# Designing a Two-Helix Face Against Ribosome-Associated Protein Y

The target is ribosome-associated protein Y from Gallaecimonas; the sequence shown may be one domain of it.

Target sequence: MRIDITSRTQPVTAALEAQIHKQLGKLERFDVPFINPKLIIDRDGMAVVMEATIGLPNGDLVAKARDMDGYAALGALTQKLQRQLKTYLHKPNAHRSARTTRAQALIPASDAA

Starting binder, a minibinder of 63 residues and the first running best: NLSKKERKRLRKALRLQLKANKVLIKRYKDSKGKASKKERKKMLKSVKSGIQFAADDATELQQ

The predicted pose of the binder on its target:
């Protein structure tokens, strides 16, 4: 996943950048087009704060996580994004789009986009 | 290959992470006899991860 990473209070280390791509790359398993994925990294005192915004065709994913351990913050952020993505994919309109014409002519879900 | 300004900002971030790590370690130590083994294992994982986060900052500063 190509992601625009902005860090306000410190440079992003090579290790952190690699971990960001690894963790957020897990979202690619769901085969959903991601639009302008953005990650903002900041600190609030001892805590690392991360905020992600990822556009979707019919919505977006917006999550924020905070932890005194930046890798834990990233993990929590990823879990929140994944949960929102699963909810997005479980919506009846996503299922409805895939099967809208079963009784009529059976058209693939991609046709309903 | 950080600039002088970037190195200064990363040193500050490292100091903040070391302070955070002290808090994480204290929470883990203070949880003995109060938290479940499962909860304490998660706390220990956070300690190790926070230490690694600081170590990665320090490694970048040595370049």
């Amino acid at each position: 996943m190509r992601i625009d990473i902005t860090s306000r209070t410190q440079p992003v280390t090579a290790a952190l950048e690699a971990q960001i791509h690894k963790q957020l790359g897990k979202l690619e398993r769901f085969d959903v087009p991601f639009i302008n994925p953005k990650l903002i990294i900041d600190r609030d005192g001892m805590a690392v704060v991360m905020e992600a915004t990822i556009g979707l065709p019919n919505g977006d994913l917006v999550a924020k996580a905070r932890d005194m351990d930046g890798y834990a913050a990233l993990g929590a952020l990823t879990q929140k994004l994944q949960r929102q993505l699963k909810t997005y994919l479980h919506k009846p309109n996503a299922h409805r789009s895939a099967r809208t014409t079963r009784a009529q002519a059976l058209i693939p879900a991609s046709d309903a986009a | 290959n950080l600039s002088k300004k970037e190195r200064k900002r990363l040193r500050k971030a490292l100091r903040l992470q070391l302070k955070a790590n002290k808090v994480l370690i204290k929470r883990y130590k203070d949880s003995k006899g109060k938290a479940s083994k499962k909860e304490r294992k998660k706390m220990l994982k956070s300690v190790k991860s926070g230490i690694q986060f600081a170590a990665d900052d320090a490694t970048e500063l040595q370049q």

Everything said here about structure or binding, outcomes included, is a model's prediction and not a laboratory measurement.

## The Asp69 loop and the surface beside it

The first design carries Leu24Trp + Ser49Val + Phe53Arg. Next to the running best, this variant is predicted to bind the target far worse, so the starting design stays in place. In that design, binder Leu24 on helix 1 rests against target Met68. On helix 2, Ser49 hydrogen-bonds to target Asp69, and Phe53 sits against target Leu16, Val48, Gly70 and Tyr71. With the three edits in place, the model no longer settles on a reliable placement for the binder, so no new contacts can be read. A likely contributor is that arginine brings a charge to a largely nonpolar site that suits an aromatic ring. The edits arrive together, though, and the loss cannot be assigned to any one of them.

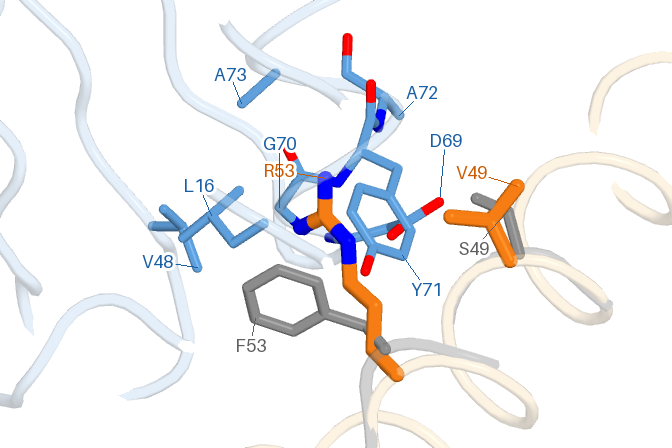
Close-up of Phe53Arg and Ser49Val laid onto the earlier design's pose, with the old side chains gray, the new ones orange, and target residues including Leu16, Val48, Asp69, Gly70 and Tyr71 blue. In every panel, a dashed line is a polar contact in that particular model; some don't hold up in repeat predictions, and the text doesn't count them.

The next design carries Gly50Tyr + Asp56Trp, both on helix 2. For binding to the target, the pair is predicted to be severely harmful, and the starting design remains the running best. Before the edits, the backbone of binder Gly50 hydrogen-bonds to target Asp69, while the side chain of binder Asp56 hydrogen-bonds to target Tyr71 and lies against target Ala15. Afterward the binder's position on the target cannot be modelled dependably. Both replacements are far bulkier than the residues they displace, which may be more than this close-fitting helix can absorb. Which of the two does the damage is left open.

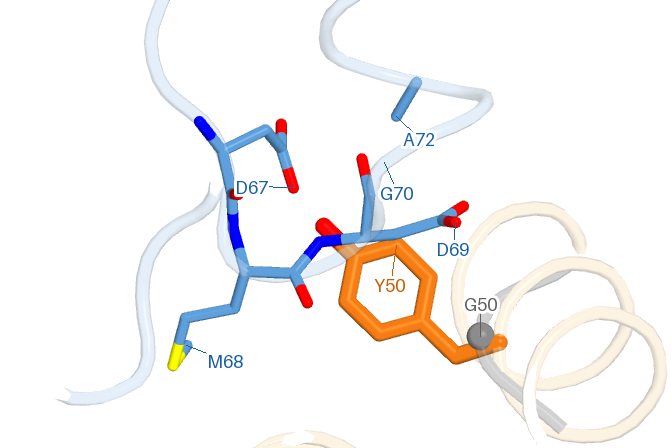
Close-up of Gly50Tyr laid onto the earlier design's pose, with target Asp67, Met68, Asp69, Gly70 and Ala72.

## Along helix 2, from Asp67 to Thr13

Now a single edit, Thr59Lys, near the end of helix 2. The sequence containing it is predicted to bind the target more loosely, a plain loss rather than a large one, and it is not kept. Binder Thr59 has no lasting contact with the target, and neither does the lysine that replaces it. The binder as a whole is modelled in a different pose, but the contacts at this position do not say why.

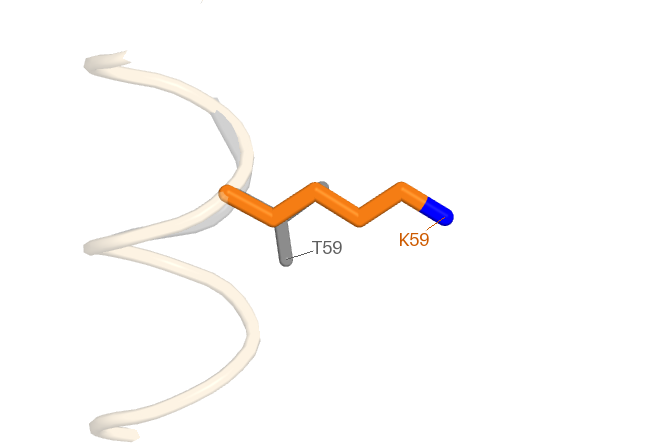
Close-up of Thr59Lys, with the old binder laid onto the new pose and no target residue close enough to be drawn.

The following design carries Ser46Lys + Asp57Tyr, at two positions on helix 2. Placed in the running best, the pair is predicted to shift binding to the target favorably, by a plain margin. Both edits are carried forward. Binder Ser46 had only a marginal contact with target Asp69. Lys46 forms a salt bridge with target Asp67 and also lies against target Asp69 and Ala72. Binder Asp57 had been only loosely in touch with target Gln10 and Thr13; Tyr57 rests against both and hydrogen-bonds to Gln10. Elsewhere, binder Arg9 now reaches target Pro11, and the side chain of binder Glu60 hydrogen-bonds to the backbone of target Ala14. A positive charge placed near two target aspartates is a plausible source of some of the gain, but the edits are not tested apart.

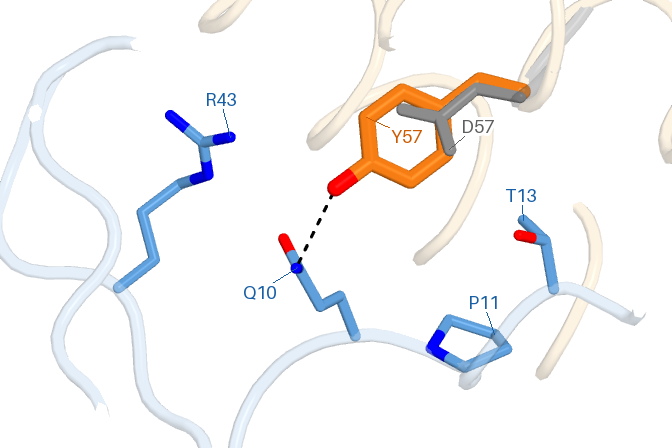
Close-up of Asp57Tyr, with target Gln10, Pro11, Thr13 and Arg43.

## Helix 1, from its first turns to Met46

Here Lys5Glu is examined, near the start of helix 1. Predicted binding to the target is essentially unaffected by it, and the running best keeps Lys5. Neither the lysine nor the glutamate has a lasting contact with the target. That fits the outcome: with no partner nearby, reversing the charge appears to matter little.

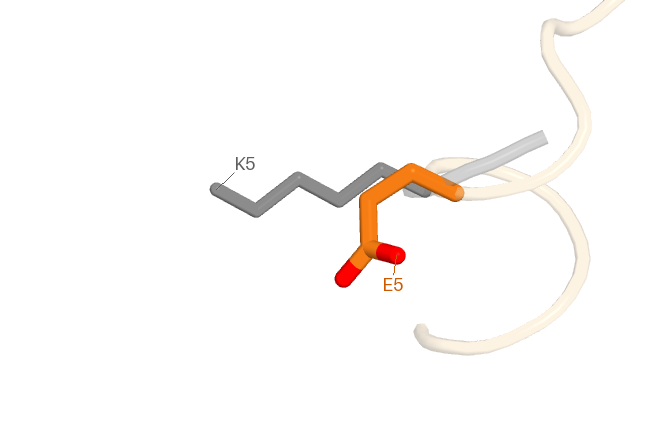
Close-up of Lys5Glu, with no target residue close enough to be drawn.

The next design carries Gln17Leu + Lys19Ile + Ala58Tyr, two edits on helix 1 and one on helix 2. As a result of the three together, predicted affinity toward the target is gained, again by a plain margin, and all three are carried forward. The contacts tell a mixed story. Binder Gln17 had hydrogen-bonded to target Arg43 and to the backbone of target Met68; Leu17 gives up both bonds and keeps only light contact with those residues. Position 19 rests against target Met46 before and after. Position 58 has no lasting contact in either form. Away from the edits, binder Tyr57 adds a hydrogen bond to the backbone of target Pro11, while binder Phe53 loses its contact with target Val48. These changes do not clearly account for the gain, and nothing yet separates the three edits.

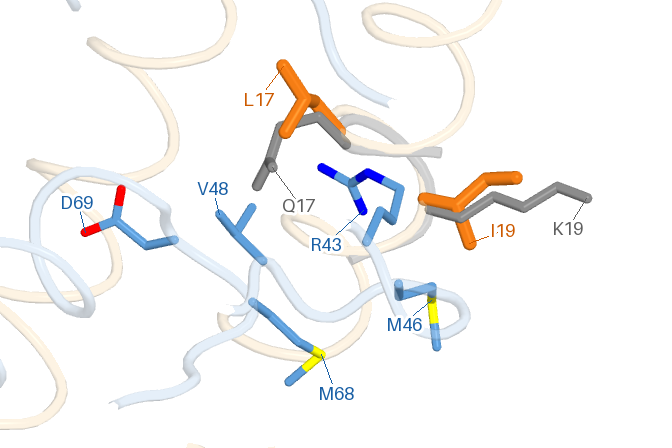
Close-up of Gln17Leu and Lys19Ile, with target Arg43, Met46, Val48, Met68 and Asp69.

## Asp69 again: positions 49 and 50

Next comes Ser49Asn on helix 2. Next to the running best, this variant is predicted to bind the target about equally well, so Ser49 stays. Binder Ser49 hydrogen-bonds to target Asp69, and Asn49 does the same while also lying against it. Both side chains are small and polar, which probably explains why one can stand in for the other. The surroundings shift a little: Arg9 gains a hydrogen bond to target Ser7, Ala13 touches target Pro11, and Phe53 regains target Val48, while Lys46 loses its packing against target Asp67 and the Gly50 backbone loses its bond to target Asp69.

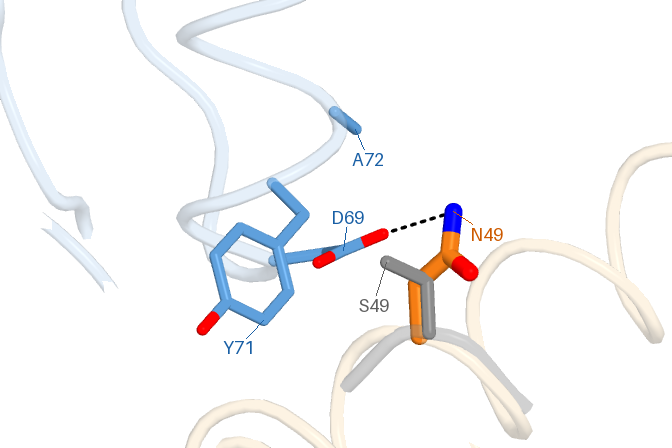
Close-up of Ser49Asn, with target Asp69, Tyr71 and Ala72.

One residue along is Gly50Ser. For binding to the target, this edit is predicted to be severely harmful, and Gly50 is retained. In the running best, the backbone of Gly50 hydrogen-bonds to target Asp69. With serine there, the binder is modelled in a different pose, and Ser50 lies against target Ile35 instead. Serine is only slightly larger than glycine, so the result suggests that there is little spare room at this position.

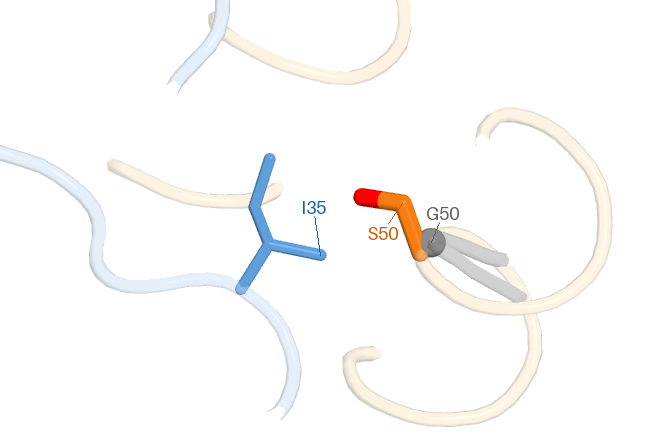
Close-up of Gly50Ser, with the old binder laid onto the new pose and target Ile35 drawn.

## Helix 1 beside the Pro11 loop

The next edit is Lys12Glu, on helix 1. The sequence containing it is predicted to bind the target much more loosely, and Lys12 stays. Binder Lys12 has no lasting contact with the target, yet once it is glutamate the model finds no trustworthy placement for the binder. The contacts do not explain this. It is a useful contrast with Lys5Glu, where the same swap of charge on the same helix makes almost no difference.

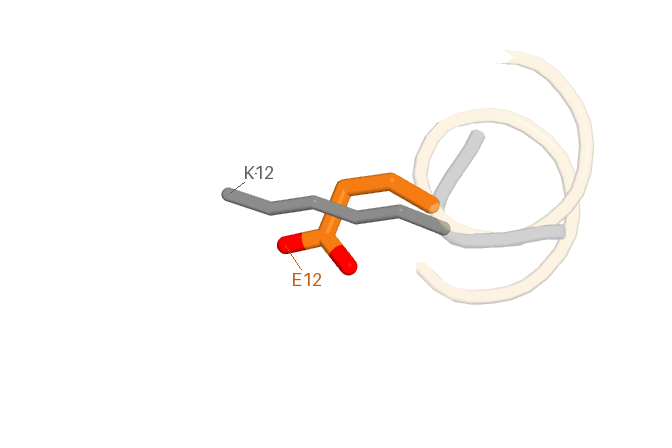
Close-up of Lys12Glu laid onto the earlier design's pose, with no target residue close enough to be drawn.

Two positions change in the following design, Leu16Lys + Ser49Phe. Placed in the running best, the pair is predicted to shift binding to the target strongly and unfavorably, and it is set aside. Binder Leu16 lies against target Arg43, and binder Ser49 hydrogen-bonds to target Asp69. With the edits, no firm placement emerges. Lysine next to target Arg43 sets two positive charges near each other, a reasonable suspect, but phenylalanine also removes the polar group that met Asp69, and the two effects cannot be told apart.

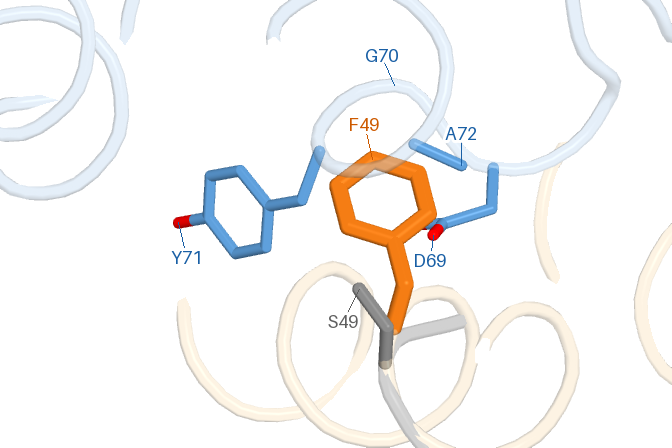
Close-up of Ser49Phe laid onto the earlier design's pose, with target Asp69, Gly70, Tyr71 and Ala72.

Here Leu10Lys + Asp56Asn is examined, one edit on each helix. Predicted binding to the target is greatly diminished by the pair, and the running best is unchanged. Binder Leu10 rests against target Pro11. Binder Asp56 hydrogen-bonds to target Tyr71 and touches target Ala15. Neither set of contacts can be traced afterward, because the modelled placement is unreliable. Lysine trades a nonpolar side chain for a charged one beside a proline, which probably does not help, though the share owed to Asn56 is unknown.

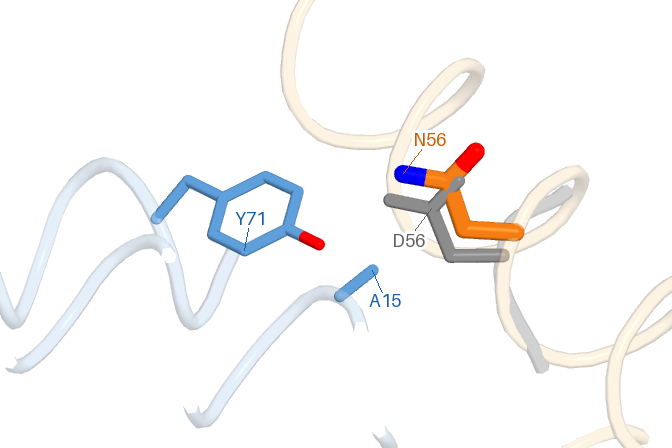
Close-up of Asp56Asn laid onto the earlier design's pose, with target Ala15 and Tyr71.

Position 10 changes again in Arg9Gln + Leu10Ser + Gln52Asn. As a result of these edits, much of the predicted affinity toward the target is lost, and none is kept. In the running best, binder Arg9 and Leu10 both rest against target Pro11, and binder Gln52 only grazes target Tyr71. The edited binder has no dependable modelled position. Serine offers much less nonpolar surface than leucine, which may weaken the hold on Pro11, but three edits at once leave the cause unresolved.

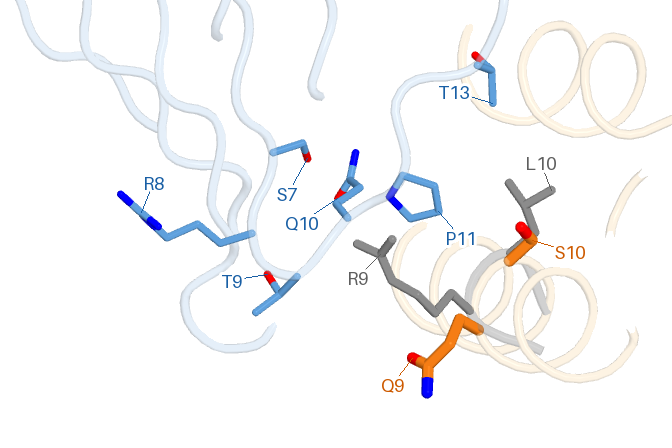
Close-up of Arg9Gln and Leu10Ser laid onto the earlier design's pose, with target Ser7, Arg8, Thr9, Gln10, Pro11 and Thr13.

## The Met46 and Met68 surface

The next edit is Ile19Lys, which puts back the residue the starting design has at this position. Next to the running best, this variant is predicted to bind the target far better, and it is carried forward. Both side chains rest against target Met46. Elsewhere, binder Phe53 regains target Val48, and the backbone bond from Gly50 to target Asp69 disappears. Contacts this similar do not explain so large a gain. One possibility is that lysine's long carbon chain can lie against methionine while its charge stays in water. The result also implies that Ile19 was not what helped when it came in with Leu17 and Tyr58.

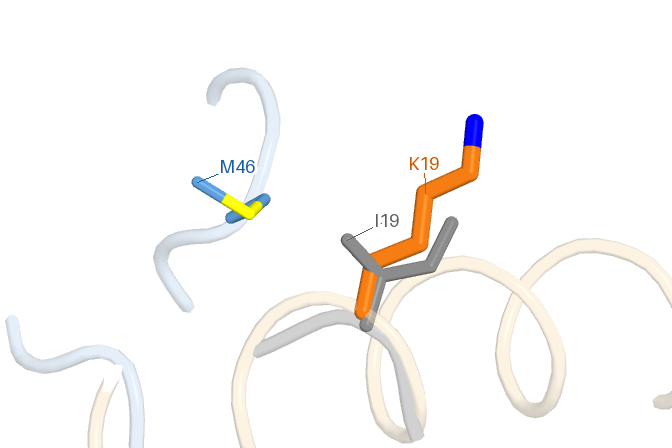
Close-up of Ile19Lys, with target Met46.

One position along is Ala20Leu. For binding to the target, this edit is predicted to be severely harmful, and Ala20 stays. Binder Ala20 touches both target Met46 and target Met68; Leu20 keeps only Met68. The neighbors rearrange as well. Arg9 loses target Pro11, Leu16 trades target Arg43 for Met46, and Val23 loses Met46, while Leu2 reaches Pro11 and Leu17 reaches Met68. The added bulk probably forces this reshuffling, and the new nonpolar contacts do not make up for it.

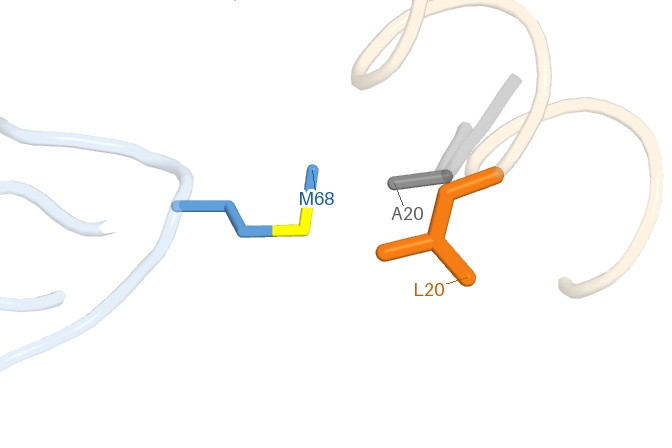
Close-up of Ala20Leu, with the old binder laid onto the new pose and target Met68 drawn.

## Arg43, Gln10 and the Phe53 site

Now Leu16Ala, on helix 1. The sequence containing it is predicted to bind the target with about unchanged tightness, and the running best keeps Leu16. Both the leucine and the much smaller alanine lie against target Arg43, so the extra size of leucine seems to add little here.

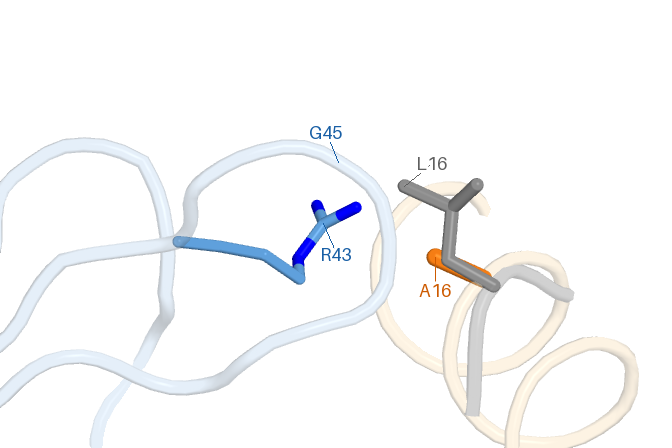
Close-up of Leu16Ala, with target Arg43 and Gly45.

Position 16 changes again in Leu16Ile + Tyr57Phe. Placed in the running best, the pair is predicted to shift binding to the target strongly and unfavorably, and neither edit is kept. Binder Tyr57 had hydrogen-bonded to target Gln10 and to the backbone of target Pro11, while resting against Pro11 and Thr13. In the edited design the pose shifts, and neither Ile16 nor Phe57 holds a lasting contact. Phenylalanine lacks tyrosine's hydroxyl and so cannot make those hydrogen bonds. Since alanine is tolerated at position 16, suspicion leans toward position 57, without proof.

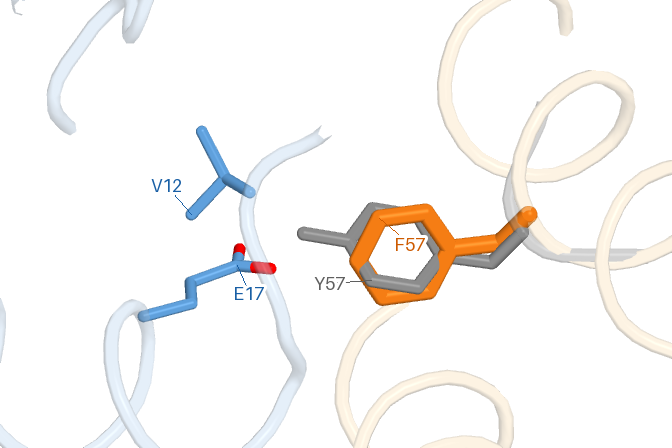
Close-up of Tyr57Phe, with the old binder laid onto the new pose and target Val12 and Glu17 drawn.

The next design carries Ala20Val + Phe53Met. Predicted binding to the target is greatly diminished by the pair, and the running best stands. Binder Ala20 sits against target Met46 and Met68, and binder Phe53 against target Leu16, Val48, Gly70 and Tyr71. With both edits, the model gives no dependable placement. Valine is bulkier than alanine at a position where leucine also fails, while methionine gives up the aromatic ring. Either could be responsible.

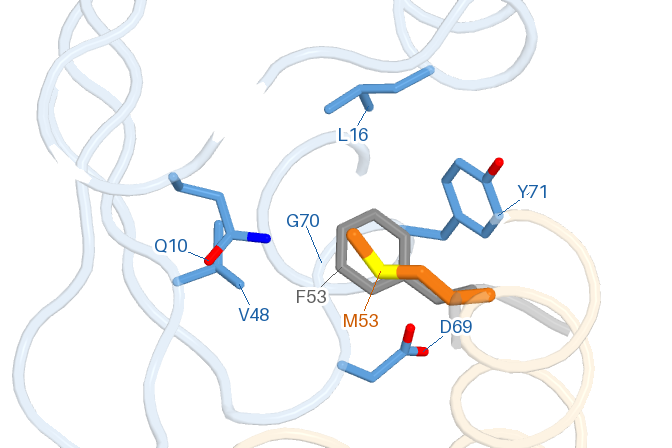
Close-up of Phe53Met laid onto the earlier design's pose, with target Gln10, Leu16, Val48, Asp69, Gly70 and Tyr71.

## The whole interface

The overall best is the design that restores Lys19. It differs from the start by Gln17Leu + Ser46Lys + Asp57Tyr + Ala58Tyr, and it is predicted to bind far better than the starting design.

Final binder sequence: NLSKKERKRLRKALRLLLKANKVLIKRYKDSKGKASKKERKKMLKKVKSGIQFAADYYTELQQ

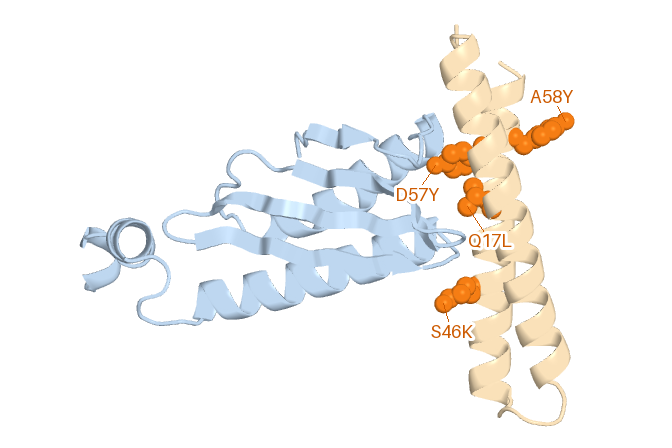
The whole final complex, with the target pale blue, the binder pale orange, and the side chains that differ from the start shown as orange spheres.

## What this target wants from a binder

The predictions favor a binder that lays two helices across the target and matches each patch with its own kind of side chain. Near target Pro11, position 10 appears to want a nonpolar residue such as leucine; lysine and serine both appear only in losing combinations. Over target Met46 and Met68, position 20 should stay as small as alanine, since leucine alone is very costly there. Position 19 favors lysine over isoleucine. Beside target Arg43, position 16 accepts leucine or alanine, and a positive charge is best avoided.

On helix 2, position 49 suits a small polar residue, serine or asparagine, facing target Asp69. Position 50 should remain glycine, although the best design lacks its backbone bond to Asp69, so that bond cannot be the whole reason. Phenylalanine at 53 and aspartate at 56 are the safer choices, on evidence that comes only from combined edits. Lysine at 46, paired with target Asp67, and tyrosine at 57, bonded to target Gln10 and Pro11, belong to a favorable pair, though their separate shares are unknown.

Contact is not the only guide. Lys12 and Thr59 touch nothing lasting, yet replacing either is predicted to hurt, while Lys5 can change freely. The predictions therefore favor leaving Lys12 and Thr59 alone, avoiding added bulk at positions 20 and 50, and testing edits singly wherever the cause of a change matters.